User: How does this minibinder sit on its target, an antirestriction protein from Burkholderia?

Target: MSQAEALQTDAPIQSSLVIEEHRLRFLPKHFGPSYLRGENLLYAWARRLSPEYSGGHWLFFELDNGGFYAAPANEGELYVCFNENSYEGHMGAEAFGIVVTLYVLCRLSHDDRTGRFTNAYHALRRFAVQHPEQREIFRAID

Starting design: PDEFEKAFKKVFGEYPSESLKEVRRQAKAFGKSEKEVERAVASFAKYIPEAKAEFEEEMRKNQ

This is the structural model for those sequences.
């Protein structure tokens, strides 16, 4: 099954939680040899975007269009602010994770000659369009 | 390089053996301790045969 076939459907993009047995391969699979950098960027962006982020366990999600994201395992909403685009608001941990992951992918794409981080960015952005918190997500990444 | 190695390089920009050197380089550049560096390399080394198994299954389905 190619990612192009998944992208050609009208069906909503499905998100699947990565089970514990598969967690160790998630970051290598999606970030490649730069996966430690990718992981550190996730934490750095989470700290940059939310004063309420306090670390902790992260959940990993695969999208059926080939995209992915990671999100803190927190319950409830997080306060998010980003001075560079004047965003301030609240969102759930999943939406926050999508925002964080989009910033990380954008940053990594600048150094990537394979195009995979650009492709992953767009795949996740398409999922964000259908997300119930899309308004806050797109305001935060604007 | 065999067909898996070619596919791996296309996705990750490096052949599998070179990718382990890159993981080590990146971990050191982030200031990780030697133990953390070796854990990062070991984790990626463990992923490589899993990626190969998935590649071989994909090839089998497309025959």
């Amino acid at each position: 099954m190619s990612q192009a076939e998944a992208l050609q459907t009208d069906a909503p993009i499905q998100s699947s939680l990565v089970i514990e047995e598969h967690r160790l391969r998630f970051l290598p699979k999606h970030f490649g040899p730069s996966y430690l950098r990718g992981e550190n960027l996730l934490y750095a962006w989470a700290r940059r975007l939310s004063p309420e982020y306090s670390g902790g366990h992260w959940l990993f999600f695969e999208l059926d269009n080939g995209g992915f994201y990671a999100a803190p395992a927190n319950e409830g909403e997080l306060y998010v602010c980003f001075n560079e685009n004047s965003y301030e608001g609240h969102m759930g941990a999943e939406a926050f994770g999508i925002v964080v992951t989009l910033y990380v992918l954008c940053r990594l794409s600048h150094d990537d000659r394979t195009g995979r981080f650009t492709n992953a960015y767009h795949a996740l952005r398409r999922f964000a369009v259908q997300h119930p918190e899309q308004r806050e997500i797109f305001r935060a990444i604007d | 390089p065999d067909e898996f190695e070619k596919a791996f390089k296309k996705v990750f920009g490096e052949y599998p053996s070179e990718s382990l050197k890159e993981v080590r380089r990146q971990a050191k550049a982030f200031g990780k301790s030697e133990k953390e560096v070796e854990r990062a390399v070991a984790s990626f080394a463990k992923y490589i045969p899993e990626a190969k198994a998935e590649f071989e299954e994909e090839m089998r389905k497309n025959q």

Expert: The structures and binding changes here are all computed, not measured in a lab. The binder's Phe12 in helix 1 and Ser19, Glu22 and Val23 in helix 2 gather around Pro33 in a target loop. From helix 3, Ala40, Phe44 and Tyr47 lie along target Leu36, Tyr35, Pro28 and Lys29, while Glu54 forms a salt bridge with target Arg25.

User: What does the mutation V23W do?

Expert: It underperforms the start badly in silico. Val23 rests against target Pro33 and Tyr35, and with tryptophan the binder cannot be placed reliably. The double ring is probably too big for that space.

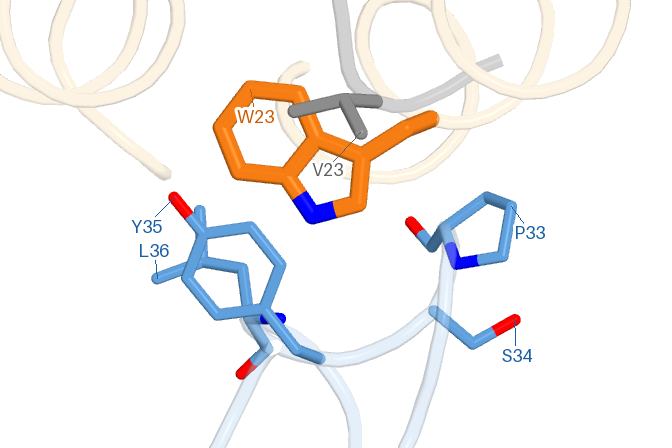
V23W overlaid on the starting pose, with the old side chain gray, the new one orange and target residues, including Pro33 and Tyr35, blue. Dashes in these pictures mark polar contacts in a single prediction; a bond that most other predictions lack is treated as absent in the text.

User: And F12P/A40G?

Expert: Predicted binding falls sharply. Phe12 covers target Gly32, Pro33 and Arg116, and Ala40's backbone hydrogen-bonds to target Tyr35, but the variant finds no clear placement. Proline and glycine both tend to destabilize helices, so either could be responsible.

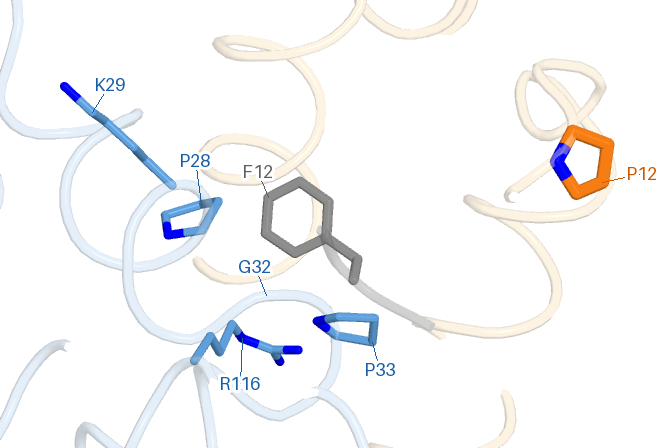
F12P overlaid on the starting pose, near target Gly32, Pro33 and Arg116.

User: What about F12Y?

Expert: It outperforms the start by a wide margin in silico and becomes the parent sequence, the base for further mutations. The ring keeps phenylalanine's contacts and gains a hydrogen bond to the backbone of target Lys29. The added hydroxyl likely anchors a ring that already fits.

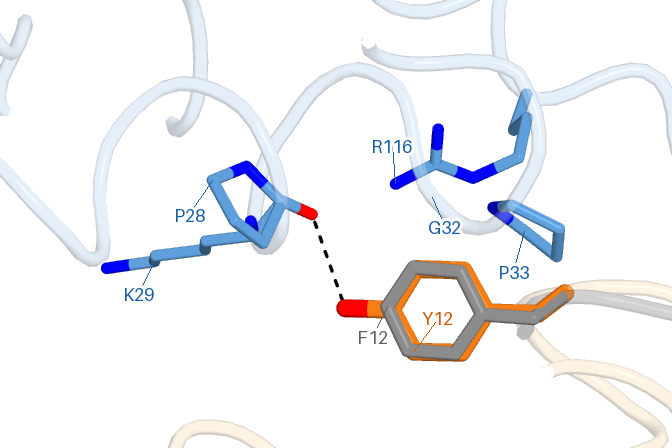
F12Y beside target Lys29, Gly32, Pro33 and Arg116.

User: How does E22W fare?

Expert: It is predicted to diminish binding greatly. Glu22 lies against target Pro33, and tryptophan leaves the binder's position uncertain. Added bulk or lost charge may be the cause.

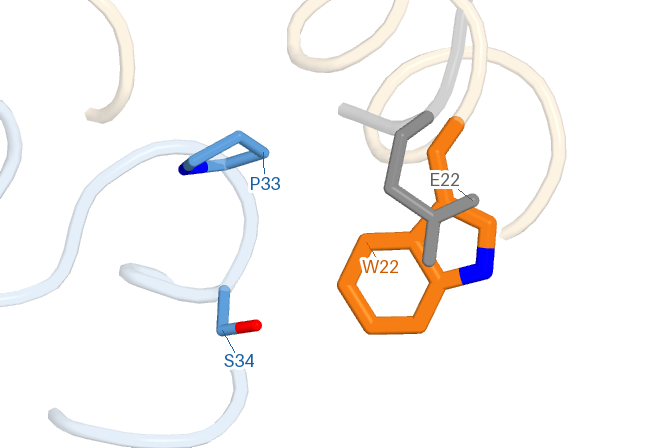
E22W overlaid on the parent pose, near target Pro33 and Ser34.

User: What happens with E22L/F44E?

Expert: This step underperforms heavily in silico. Both original residues touch target Pro33, with Phe44 also covering Pro28, Gly32 and Tyr35, and no dependable complex emerges without them. A charge on that largely nonpolar patch is plausibly costly, though Leu22 may contribute.

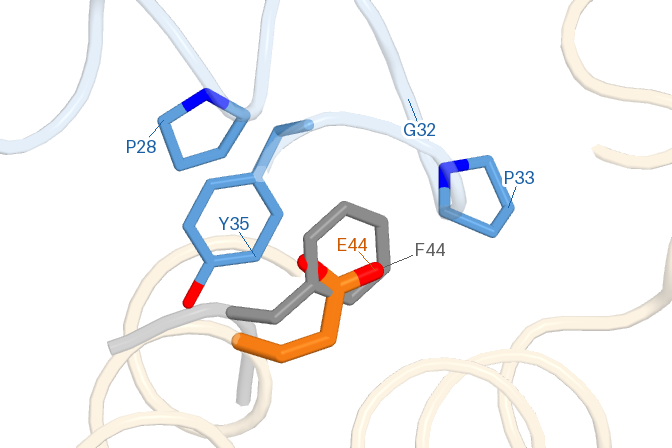
F44E overlaid on the parent pose, near target Pro28, Pro33 and Tyr35.

User: And A40F?

Expert: It is predicted to boost binding, and it joins Tyr12 in the parent sequence. Phe40 keeps alanine's backbone hydrogen bond to target Tyr35 and adds packing against Tyr35 and Leu36. Binder Lys32 now meets Leu36 too. Covering more hydrophobic surface probably explains the gain.

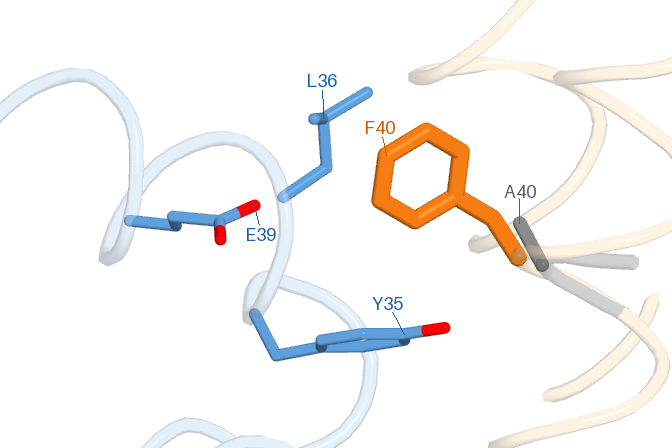
A40F beside target Tyr35 and Leu36.

User: What does F30H do?

Expert: Predicted binding is essentially unchanged, so Phe30 stays. From helix 2 it reaches target Leu36, Arg37 and Asn40, whereas histidine keeps only Leu36. The other contacts seem to add little.

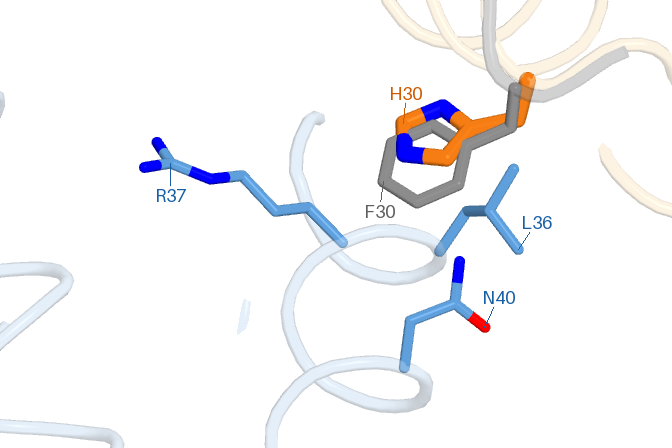
F30H beside target Leu36, Arg37 and Asn40.

User: How about Y47K?

Expert: It falls far below the parent sequence in silico. Tyr47 leans on target Pro28 and Lys29, and the lysine variant has no trustworthy pose. Lysine lacks the flat ring and may be repelled by target Lys29.

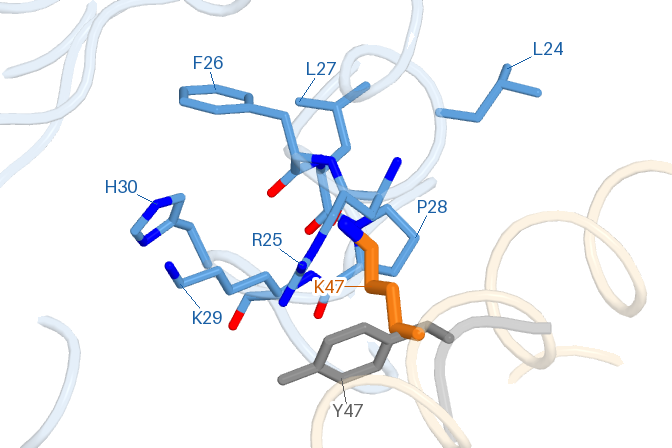
Y47K overlaid on the parent pose, near target Pro28 and Lys29.

User: And Y12W?

Expert: A large loss of binding is predicted. Tyr12 hydrogen-bonds to target Lys29 and Arg116 while lying over Gly32 and Pro33, and with tryptophan the placement becomes doubtful. The larger ring probably cannot reproduce that fit.

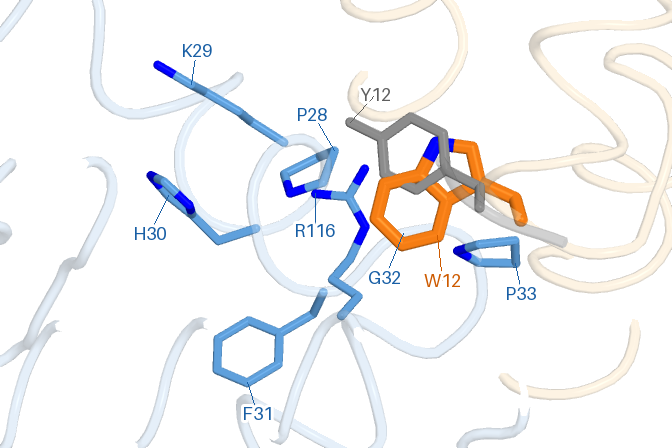
Y12W beside target Lys29, Gly32, Pro33 and Arg116.

User: What comes of G13N/S19Y?

Expert: The pair strongly underperforms in silico. Gly13, in a binder loop, grazes target Thr114, and Ser19 touches target Pro33, but the variant docks in no definite way. Tyrosine may crowd the proline, or the loop may need glycine's flexibility.

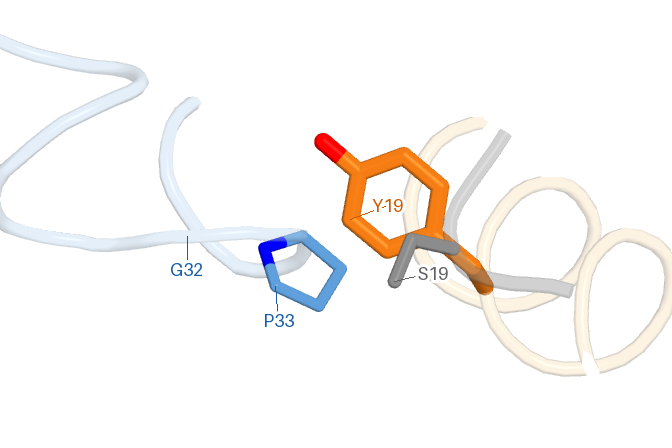
S19Y overlaid on the parent pose, near target Gly32 and Pro33.

User: What about Q26E?

Expert: It performs on a par with the parent sequence in silico and is not kept. Gln26 in helix 2 hydrogen-bonds to target Ser34, while glutamate only skims that residue and its neighbors. The bond appears dispensable.

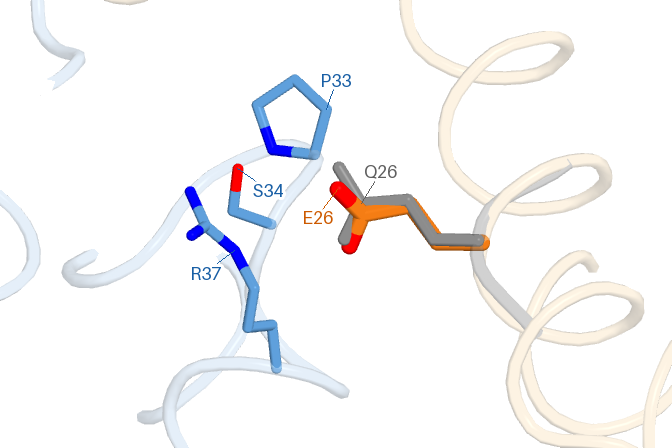
Q26E beside target Pro33, Ser34 and Arg37.

User: And S19Y/E22F?

Expert: Together they are predicted to diminish binding severely. Ser19 and Glu22 both sit against target Pro33, and rings in their place leave no convincing complex. Crowding is a reasonable guess, though this step cannot separate the two mutations.

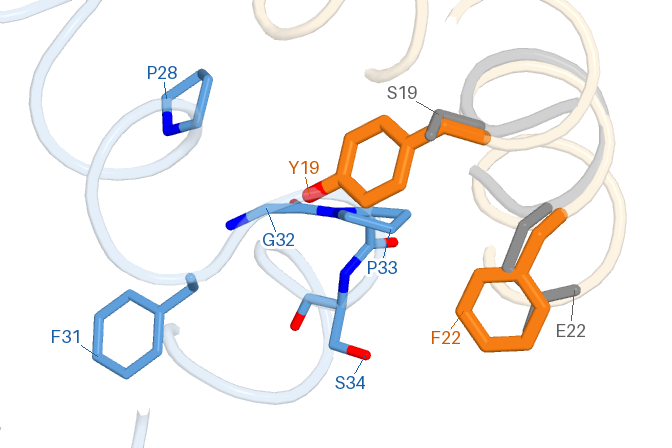
S19Y/E22F overlaid on the parent pose, near target Gly32, Pro33 and Ser34.

User: How does F44M/E50D do?

Expert: It underperforms by a wide margin in silico. Of Phe44's partners, methionine retains only target Gly32. Asp50 in helix 3 gains a salt bridge with target Arg25, which Glu50 hardly reaches, but the binder shifts: Gln26 loses target Ser34 and Lys32 loses target Leu36. Losing the ring is the likelier cause, although neither mutation appears alone.

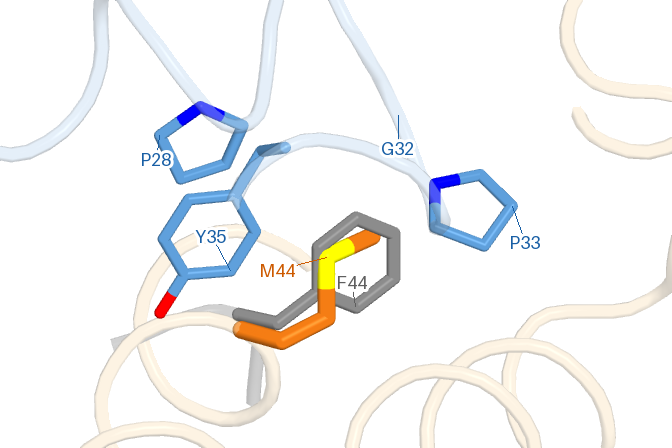
F44M beside target Pro28, Gly32, Pro33 and Tyr35.

User: What does V11N change?

Expert: Predicted binding holds level, and Val11 stays. This helix 1 valine only brushes target Thr114 and Arg116. Asparagine hydrogen-bonds to Arg116 through its backbone, and binder Glu50 settles against target Arg25, with no evident benefit.

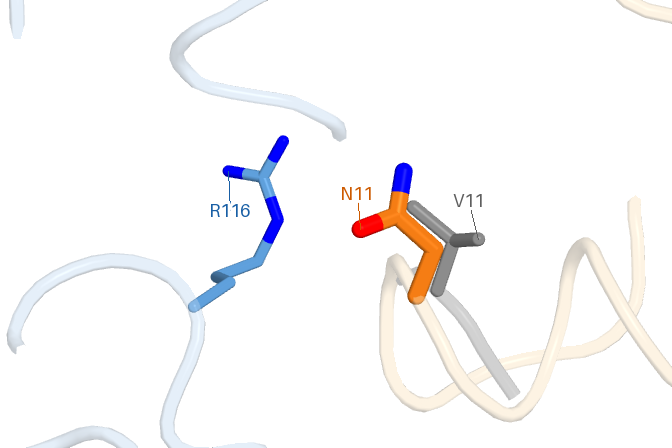
V11N beside target Arg116.

User: And Y47E?

Expert: Binding is predicted to drop steeply. Without tyrosine's ring on target Pro28 and Lys29, the binder has no reliable position. Since lysine also fares poorly here, the missing ring probably matters more than the sign of the charge.

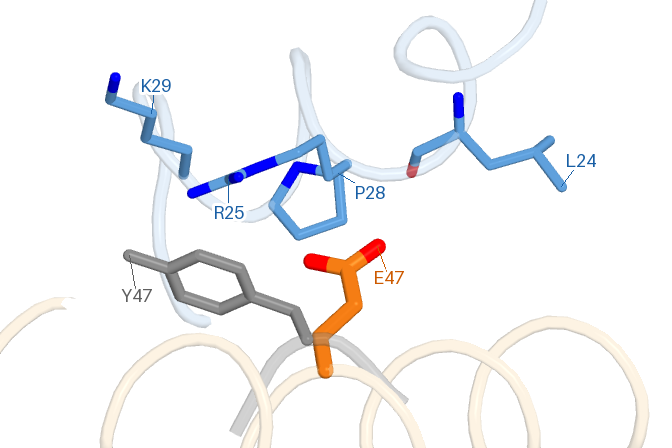
Y47E overlaid on the parent pose, near target Pro28 and Lys29.

User: What about Y47W/E54N?

Expert: This variant greatly underperforms in silico. Trp47 still touches target Pro28 and Lys29, but Asn54 gives up the salt bridge to target Arg25, and binder Tyr12 no longer packs against Lys29. Binder Glu50 picks up contact with Arg25. The lost charge pair, the larger ring or both could be responsible.

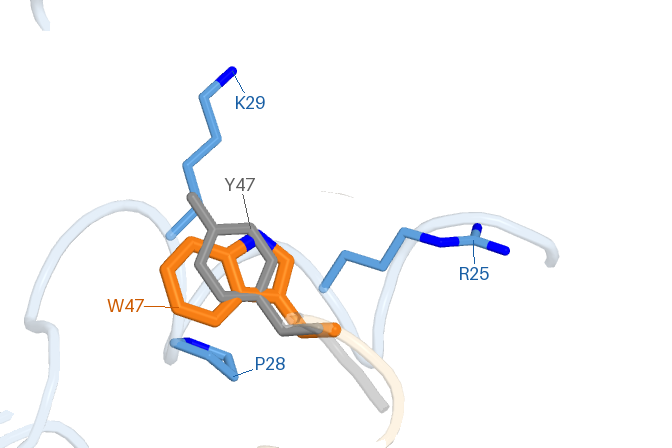
Y47W beside target Arg25, Pro28 and Lys29.

User: How does Y12Q fare?

Expert: It is predicted to diminish binding sharply, and its pose is unresolved. Glutamine can form hydrogen bonds, but presumably cannot replace tyrosine's ring over target Gly32 and Pro33.

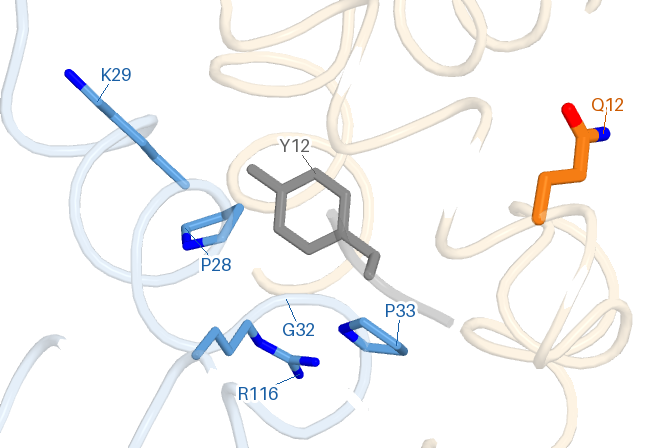
Y12Q overlaid on the parent pose, near target Lys29, Gly32 and Pro33.

User: And V41I?

Expert: In silico it falls far short of the parent sequence. Val41 in helix 3 scarcely reaches target Tyr35, and isoleucine makes no consistent contact. The contacts do not explain so large a loss.

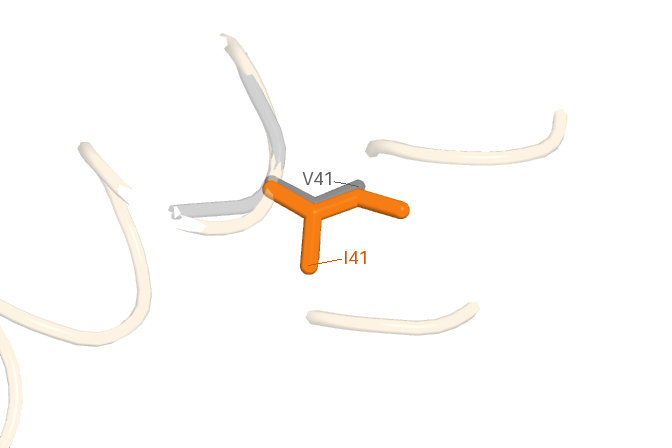
V41I, with no target residue close enough to be drawn.

User: What does E14L/S43I do?

Expert: It outperforms the parent sequence in silico, and both mutations are kept. Glu14, in a binder loop, has no lasting contact, whereas leucine reaches target Pro33. In helix 3, Ser43 only grazes target Pro28 and Tyr35, while isoleucine nestles against Leu24 and Tyr35. Both plausibly extend the hydrophobic interface, but neither can be credited alone.

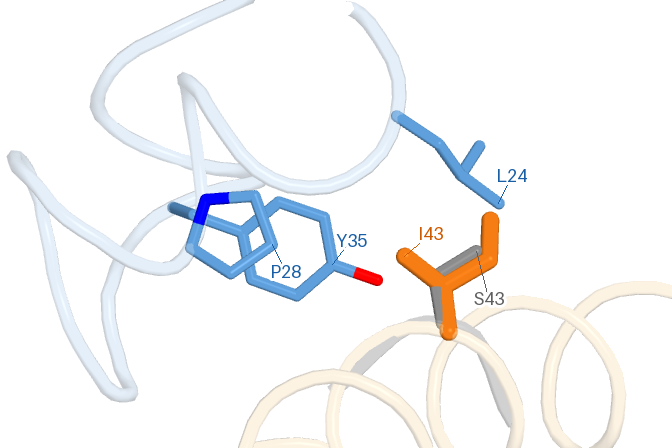
S43I beside target Leu24, Pro28 and Tyr35.

User: Which design ranks highest overall?

Expert: The one carrying F12Y/E14L/A40F/S43I, which far outperforms the start in silico and has a confidently predicted interface.

Final design: PDEFEKAFKKVYGLYPSESLKEVRRQAKAFGKSEKEVERFVAIFAKYIPEAKAEFEEEMRKNQ

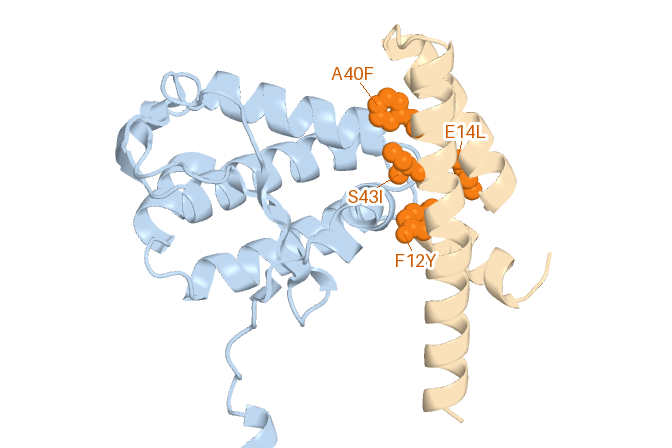
The final complex, with the target pale blue, the binder pale orange and side chains that differ from the start as orange spheres.

User: So what does this target want from a binder?

Expert: The predictions favor close, mostly nonpolar coverage of the target's Gly32 and Pro33 loop and the helical residues around it, Pro28, Lys29, Tyr35 and Leu36. At binder position 12 they prefer tyrosine, which offers both a ring and a hydrogen bond to the target backbone. Phenylalanine beats alanine at 40, and the aliphatic Leu14 and Ile43 help as a pair. They also favor keeping the rings of Tyr47 and Phe44 and the acidic Glu54 opposite target Arg25, though the evidence for the latter two comes only from paired mutations.

They disfavor large rings at binder positions 22 and 23, and possibly 19, where space around target Pro33 seems limited. Other changes to avoid are a charge at 47 and probably 44, tryptophan or glutamine at 12, isoleucine at 41 and, tentatively, helix-breaking residues at the interface. Positions 11, 26 and 30 look more forgiving, each tolerating the one polar replacement tried.